The target was the addiction module antitoxin from Alphaproteobacteria.

Target sequence: MNVNFTPQARDDLAAIRDWIAQDDERAAEKVVARVVQTAMMFGQFPLLGRAGVVEGTREFSVVGLPYLIVYRIESDIEVDVLTIIHTRRMYPAE

Starting nanobody (VHH), numbered sequentially along the chain: EVQLVESGGGVVQPGGSLRLSCAASGFEIIFNYMSWVRQAPGKGPEWVSRIYGNSGDTYYADSVKGRFTISRDNSKNTLYLQMNSLRPEDTALYYCARWMNPSGRMLSSSQGTLVTVSS

This is the structural model for those sequences.
């Protein structure tokens, strides 16, 4: 299947990169590459993620990173990456 | 181009209700961290309520718990704040904001709509 990144998902990747690059530009590149590489697996294994909270979506936690990939199987030939979510909450004592 | 356009502000009596709306374009509300923020005259901004992108988990400031309800409508790409049992201390400029988890950085915000609670 073709893996397609929506405009939202592309913006999320840019925001992730920018946030990490404040401290370490090479780490930012590696993290983004890891997220993209993980999402590309959905082309061969579209059911790899669990059923998502949002109806019709699937979710996959990137191993060793605090990122959740939210995607949708659009057709027999296309998977859309909808957003990439940072899993750490702003208010951890909540 | 990200835009947030709010509406629904006005003047109400104590004990009254208002519903604020925030229509979004350039992004999908359901996958984004959204909040309502208010700024009373002469005071700094105060987070009123938050809704987490994807999960939809909601949070409220203690001052509004049980009176205000944040919600979203995916089909209209719109964020809402239902304000019940309004008090004079709720008087403020209210705006919606898109923010970045976990930093809390505000990425974009609406211009704001005035809510005045007075008898």
């Amino acid at each position: 299947m073709n893996v397609n990144f929506t405009p939202q998902a592309r913006d999320d990747l840019a925001a992730i990169r920018d946030w990490i690059a404040q401290d370490d530009e090479r780490a930012a590149e590696k993290v983004v590459a890891r997220v993209v590489q993980t999402a590309m697996m959905f082309g061969q294994f579209p059911l790899l993620g669990r059923a998502g909270v949002v109806e019709g979506t699937r979710e996959f936690s990137v191993v060793g990173l605090p990122y959740l990939i939210v995607y949708r199987i659009e057709s027999d030939i296309e998977v859309d990456v909808l957003t990439i979510i940072h899993t750490r909450r702003m208010y951890p004592a909540e | 181009e990200v835009q947030l356009v709010e509406s629904g502000g006005g003047v109400v009596q104590p004990g009254g209700s208002l519903r604020l709306s925030c229509a979004a374009s350039g992004f999908e509300i359901i996958f984004n961290y959204m909040s309502w923020v208010r700024q009373a005259p002469g005071k700094g901004p105060e987070w009123v309520s938050r809704i987490y992108g994807n999960s939809g988990d909601t949070y409220y400031a203690d001052s509004v718990k049980g009176r205000f309800t944040i919600s979203r409508d995916n089909s209209k790409n719109t964020l809402y704040l239902q304000m019940n049992s309004l008090r004079p201390e709720d008087t403020a400029l209210y705006y919606c904001a898109r923010w970045m988890n976990p930093s809390g950085r505000m990425l974009s915000s609406s211009q704001g709509t005035l809510v005045t609670v007075s008898s």

All structures and changes in binding described here were computed, and none was checked by experiment.

The first trial made the replacement S55E in the binder, which was predicted to destabilize the complex severely. S55 had only grazed target V53, and with glutamate there the binder could no longer be placed reliably on the target. A longer, negatively charged side chain may have been unwelcome beside binder N54, whose hydrogen bond partner was the acidic target E59, but there was no dependable structure to confirm this.

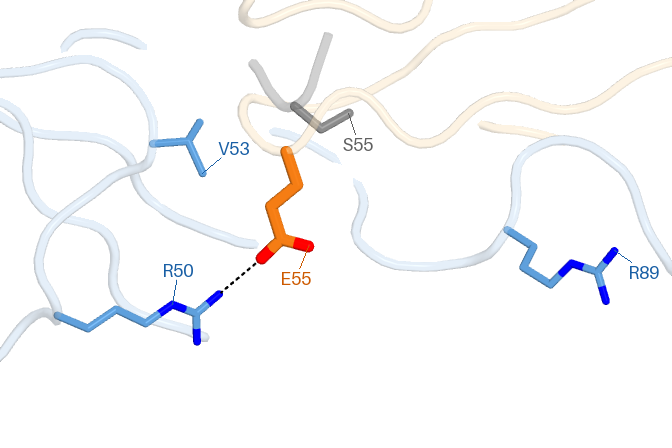
S55E is shown with target R50, V53 and R89, with the old side chain in gray, the new one in orange and target residues in blue. The close-ups each come from a single predicted structure, whose polar contacts are dashed; a bond that most other predictions lack is treated as absent in the text.

S55I+Y59T, also made in the starting design, was strongly disfavored by the calculation. Both original residues lay at the margin of the interface, binder S55 near target V53 and binder Y59 near target R89. The variant gave no trustworthy binding geometry, and such faint original contacts did not explain so large an effect. Neither replacement could be blamed separately.

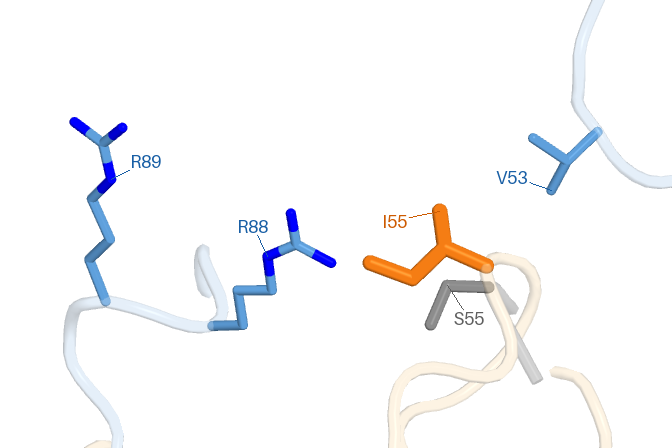
S55I is shown with target V53, R88 and R89.

The next trial, N101V in the binder's third antigen-binding loop (CDR3), was predicted to destabilize the complex greatly. N101 had formed hydrogen bonds to the backbone of target H86 and R88. Valine is close to asparagine in size, but its branched hydrocarbon side chain cannot make such bonds. Their loss was a plausible cause, although the variant's placement was too uncertain to inspect.

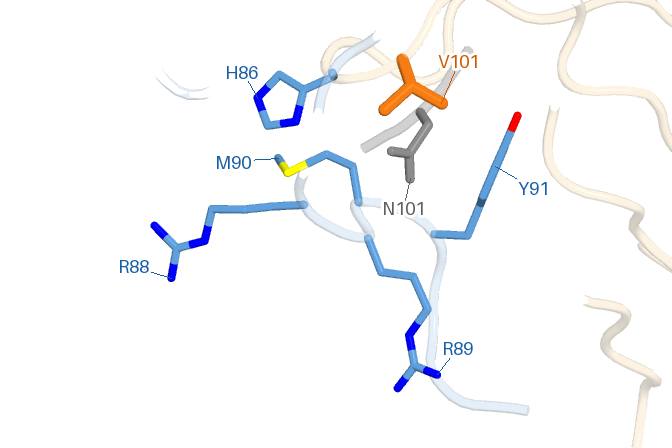
N101V is shown with target H86, R88, R89, M90 and Y91.

F31Y+R50F was heavily disfavored. Binder F31 had rested on a largely nonpolar patch formed by target V54, L82 and T83, while binder R50 lay against target Y91. Tyrosine would bring a hydroxyl to that patch, and phenylalanine would put a rigid ring in place of a flexible, charged side chain. Either could have been costly, but no reliable arrangement of the complex emerged.

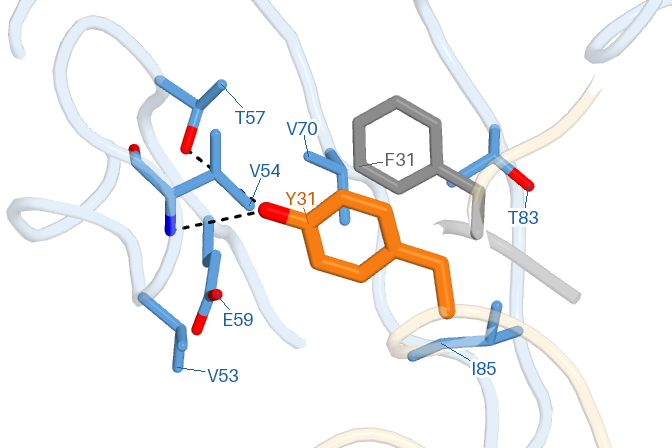
F31Y is shown with target V54, T57, V70, T83 and their neighbors.

With N54Y+N101G, the calculation predicted a large destabilization and could not settle how the binder sat. Binder N54 had hydrogen bonded to target E59 and leaned on target I85, while binder N101 had held the target backbone at H86 and R88. The trial removed both amides together, so their contributions could not be separated. The starting design remained the parent sequence.

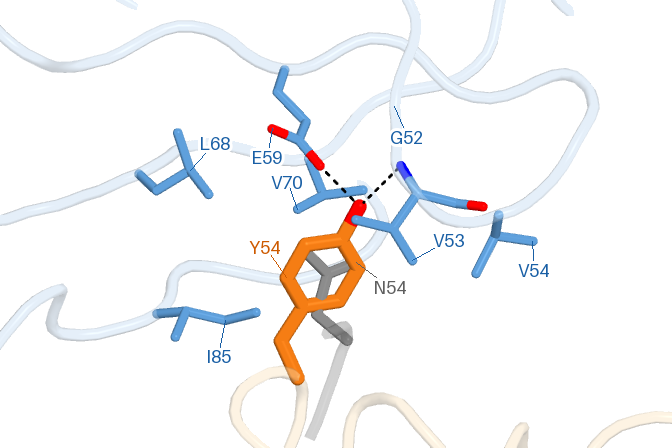
N54Y is shown with target V53, V54, E59, L68, V70 and I85.

M100S, in CDR3, was predicted to stabilize the complex. The methionine had made only glancing contact with target A15. With serine in its place, the binder backbone at position 100 formed a hydrogen bond to target Y91, although binder Y52 lost its packing against target R89. Because the new bond came from the main chain, the benefit probably reflected how the loop could sit once a bulky, little-used side chain was gone. M100S was carried into the parent sequence.

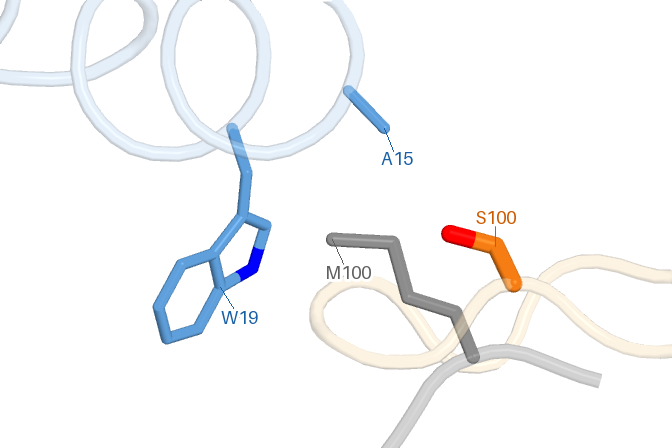
M100S is shown with target A15 and W19.

On this new parent sequence, N101Y was disfavored by the calculation. The asparagine had packed against target I85 and H86, bonded to the H86 backbone and used its own backbone to bond to target Y91. Tyrosine lay along target H86, R88, R89 and Y91 and bonded instead to the backbone of R88, R89 and M90. Its binder neighbor P102 gained contact with target M90 but lost target I16 and a backbone hydrogen bond to target R89, and binder Y52 came away from M90. The ring's new contacts apparently did not repay the lost H86 bond and the disturbance around it.

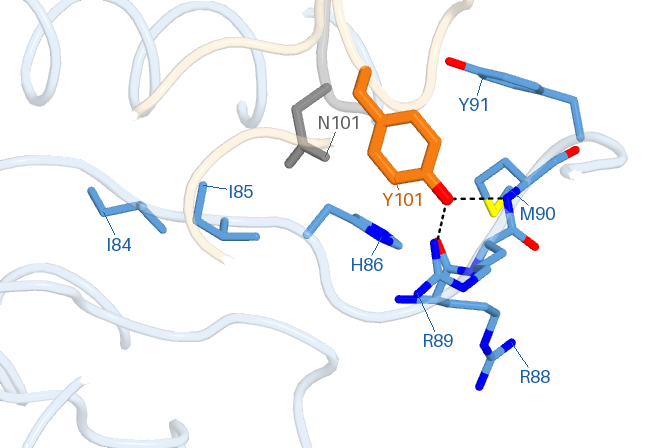
N101Y is shown with target I85, H86, R88, R89, M90 and Y91.

The adjacent replacements N54L+S55V were predicted to destabilize the complex sharply. Leucine might have preserved the packing of binder N54 against target I85, but its side chain could not hydrogen bond to target E59. Valine added a branch where binder S55 had just brushed target V53. The missing polar partner for E59 was one possible explanation, though the variant yielded no credible model and neither replacement was tested alone.

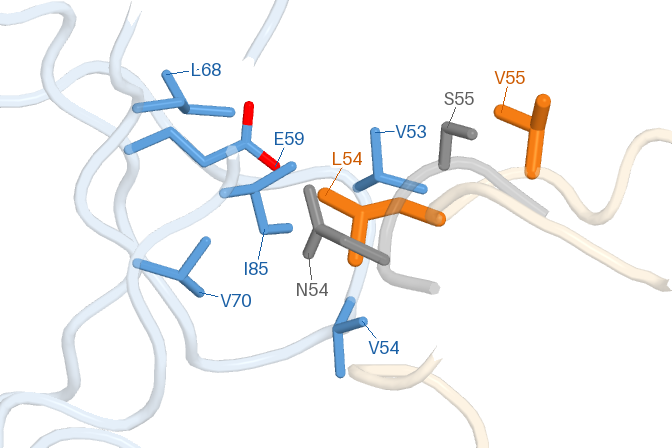
N54L+S55V is shown with target V53, V54, E59, L68, V70 and I85.

S55G+N101T was strongly disfavored, and the binder's position on the target became uncertain. Glycine removed the small side chain near target V53. Threonine kept binder position 101 polar, but its hydroxyl has a shorter reach than the asparagine amide that had bonded to the backbone of target H86. This suggested that polarity alone was insufficient there, although added flexibility at position 55 could also have contributed.

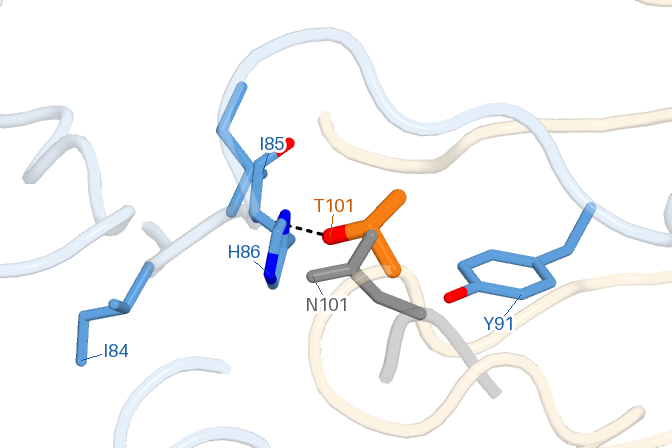
N101T is shown with target I84, I85, H86 and Y91.

The trial of I30V+P102L was favored by the calculation. At binder position 30, valine kept the contact that isoleucine had made with target V54. At position 102, proline had packed against target A15, I16, W19 and H86. Leucine retained A15, I16 and H86 and reached target D12 and Y67, while the W19 contact and a backbone hydrogen bond to target R89 were absent from this model. A longer hydrophobic side chain may have better filled the space between the target's helix and strands, but the trial did not isolate it from I30V. Both replacements joined the parent sequence.

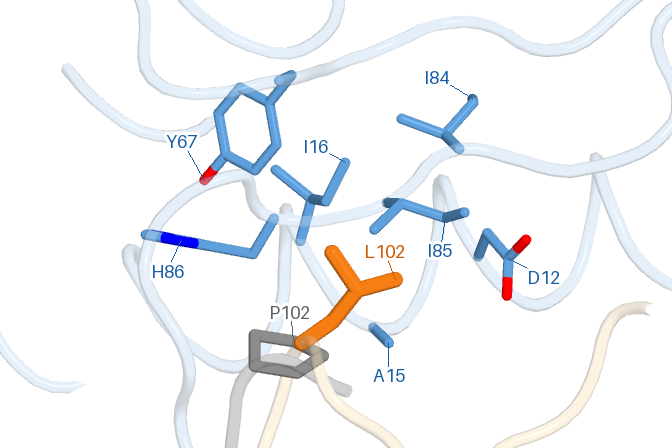
P102L is shown with target D12, A15, I16, Y67 and H86.

N54Y, now tried alone, was predicted to destabilize the complex. Like the asparagine, tyrosine hydrogen bonded to target E59 and touched target I85. It also spread over target G52, V53, V54, L68 and V70 and bonded to the V53 backbone. The contacts therefore did not explain the outcome. Crowding or the cost of burying polar groups may have outweighed the larger footprint, and N54 was retained.

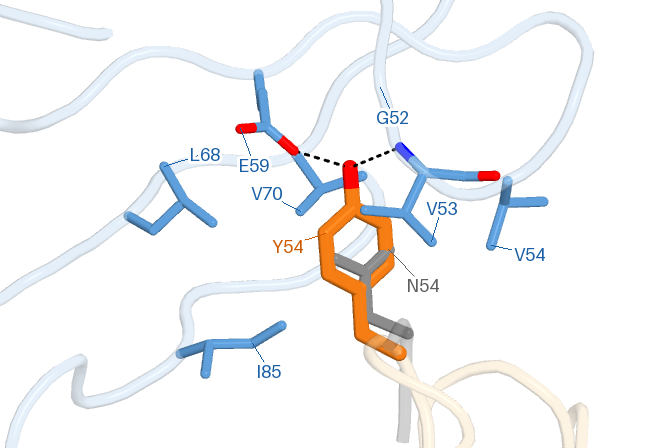
N54Y is shown with target G52, V53, V54, E59, L68, V70 and I85.

For N54Y+N101L, the predicted destabilization was large. Binder Y54 made much the same contacts as it had alone, including its hydrogen bonds to target E59 and the V53 backbone. Binder L101 touched only target Y91, giving up both the packing against target H86 and the bond to its backbone. Since N54Y alone had done less harm to the same parent sequence, the extra penalty pointed to N101L, probably through the lost hold on H86.

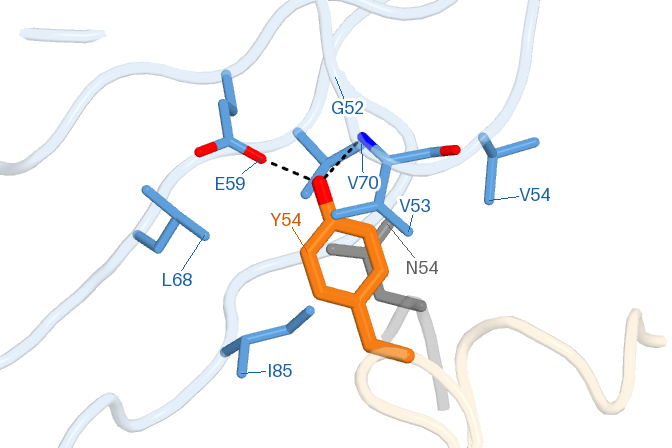
N54Y is shown with target V53, V54, E59, L68, V70 and I85.

Y52R left the predicted stability of the complex essentially unchanged. Binder Y52 had rested against target Y91 in the parent model, whereas arginine formed hydrogen bonds to the backbone of target H86 and R89. Its guanidinium group is well suited to donating bonds to exposed carbonyls, but here that gain seemed only to balance the lost aromatic packing. The parent sequence stayed as it was.

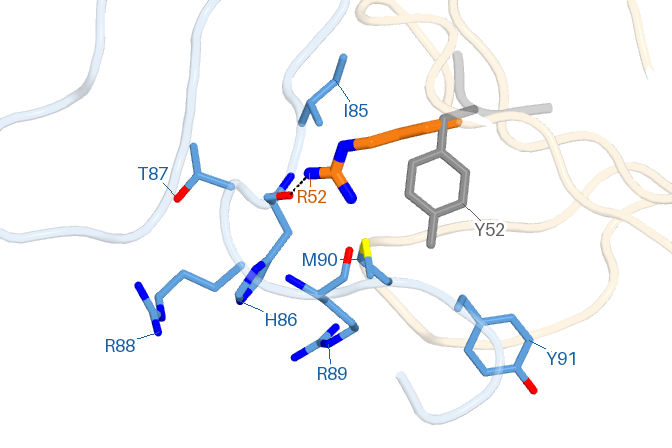
Y52R is shown with the target segment from I85 to Y91.

Y33F+Y52R was predicted to stabilize the complex. Both binder tyrosines had lain against target Y91. F33 now packed against target I85, and R52 bonded to the target backbone at M90 as well as H86 and R89. Because Y52R alone had been neutral, removing the hydroxyl at position 33 made the difference in this setting, perhaps by letting the ring settle on a nonpolar surface and giving the arginine more room. Y33F was not tried alone, so its benefit may have depended on R52. Both were carried forward.

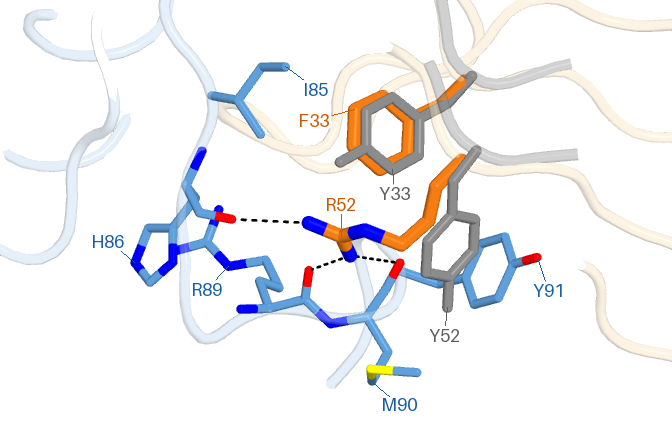
Y33F+Y52R is shown with target I85, H86, R89, M90 and Y91.

Y59F was neither favored nor disfavored by the calculation. Binder Y59 had by this stage come to rest against target M90, and phenylalanine did the same. The ring appeared to supply the contact, with little contribution from the hydroxyl. The parent sequence kept its tyrosine.

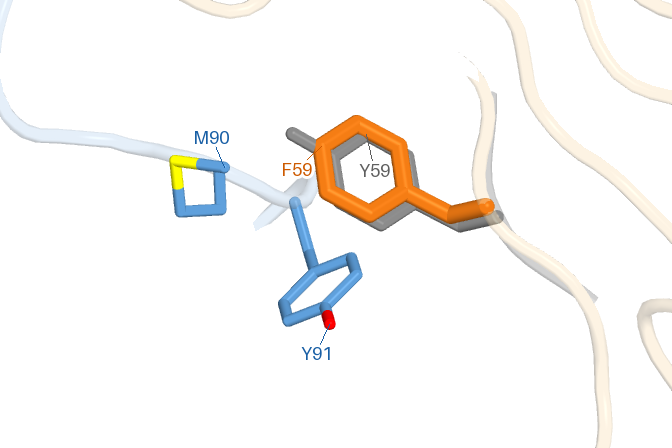
Y59F is shown with target M90 and Y91.

Next came F31W+R50T, which the calculation disfavored. Binder W31 kept the packing against target V54, L82 and T83 and added Q8 and V70, but lost target T57 and the hydrogen bond from its own backbone to Q8. Where binder R50 had lain against target Y91, threonine bonded to that residue's backbone and touched target M90. Elsewhere, binder F33 and W47 gained packing against target Y91 and P92, respectively, and binder R52 bonded to the backbone of target T87. Binder N101, however, lost its packing and hydrogen bond at target H86 and its backbone bond to target R89. Those losses may have outweighed the gains, though neither replacement could be singled out.

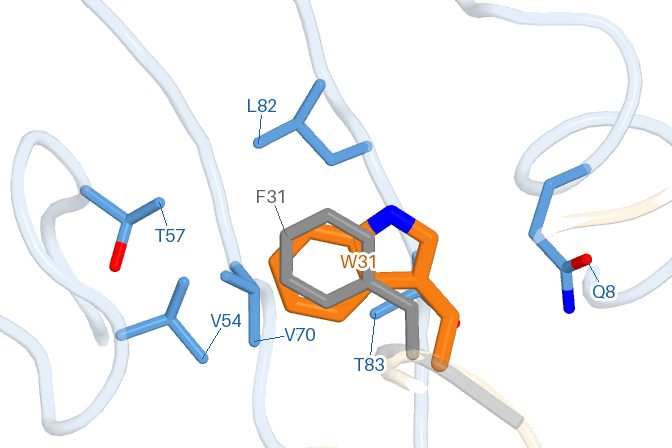
F31W is shown with target Q8, V54, T57, V70, L82 and T83.

G104E, in CDR3, was predicted to destabilize the complex severely. Glycine had scarcely reached target P92, and glutamate made only marginal contact with target R89. The larger changes lay elsewhere: binder N101 lost both its packing and its hydrogen bond at target H86 and moved against target I85, which binder F33 no longer touched. Glycine allows backbone shapes that are difficult for other residues, so it may have helped the loop hold N101 in place. G104 was retained.

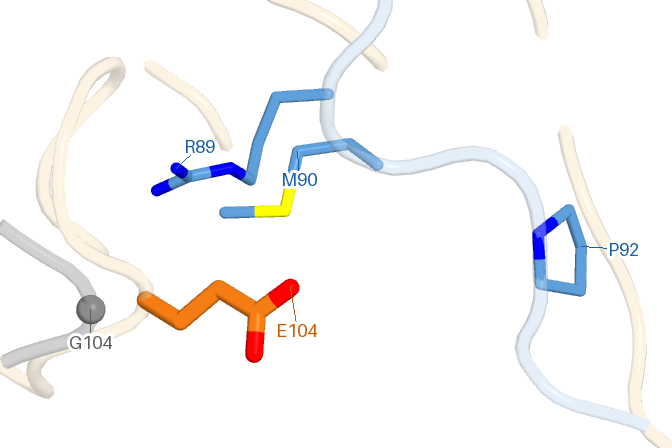
G104E is shown with target R89, M90 and P92.

The best design overall carried I30V+Y33F+Y52R+M100S+P102L. The calculation strongly favored it over the starting design, and its interface was predicted with confidence.

Final sequence: EVQLVESGGGVVQPGGSLRLSCAASGFEIVFNFMSWVRQAPGKGPEWVSRIRGNSGDTYYADSVKGRFTISRDNSKNTLYLQMNSLRPEDTALYYCARWSNLSGRMLSSSQGTLVTVSS

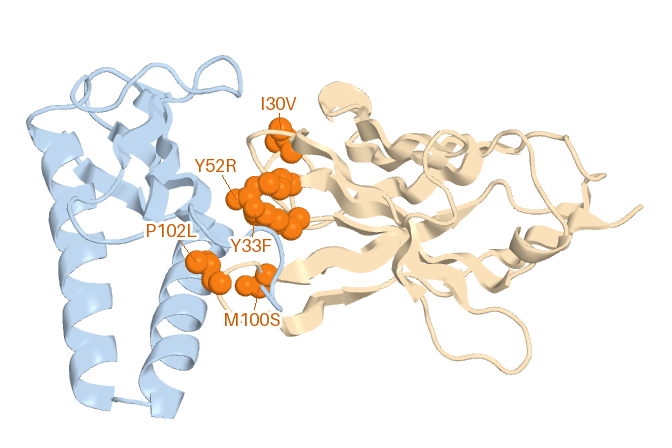
The whole final complex is shown with the target in pale blue, the binder in pale orange and the side chains that differ from the start as orange spheres.

Taken together, the predictions favored a binder that offered hydrogen bonds to the target backbone between H86 and M90, with nonpolar packing on either side. Binder N101 and R52 supplied those bonds, the arginine being favored when paired with F33 against target I85. Binder V30 and F31 covered the patch around target V54, with F31 extending to L82 and T83, and binder L102 lay between the target helix at D12, A15 and I16 and the strand residues Y67 and H86. The compact amides of binder N32 and N54 paired with target Q8 and E59, respectively. Binder R50, Y59 and W99 rested on target Y91, M90 and P92, with either tyrosine or phenylalanine serving at position 59. Within CDR3, the small residues S100 and G104 were preferred.

The predictions argued most consistently against replacing binder N101 or loosening its hold on target H86 through changes elsewhere. They also disfavored tyrosine at binder position 54 and glutamate at 55 or 104. Other replacements of S55, and changes to F31 and R50, were disfavored as well, though they were tested only in pairs. Larger side chains that merely touched more of the target were no guarantee of a more stable predicted complex.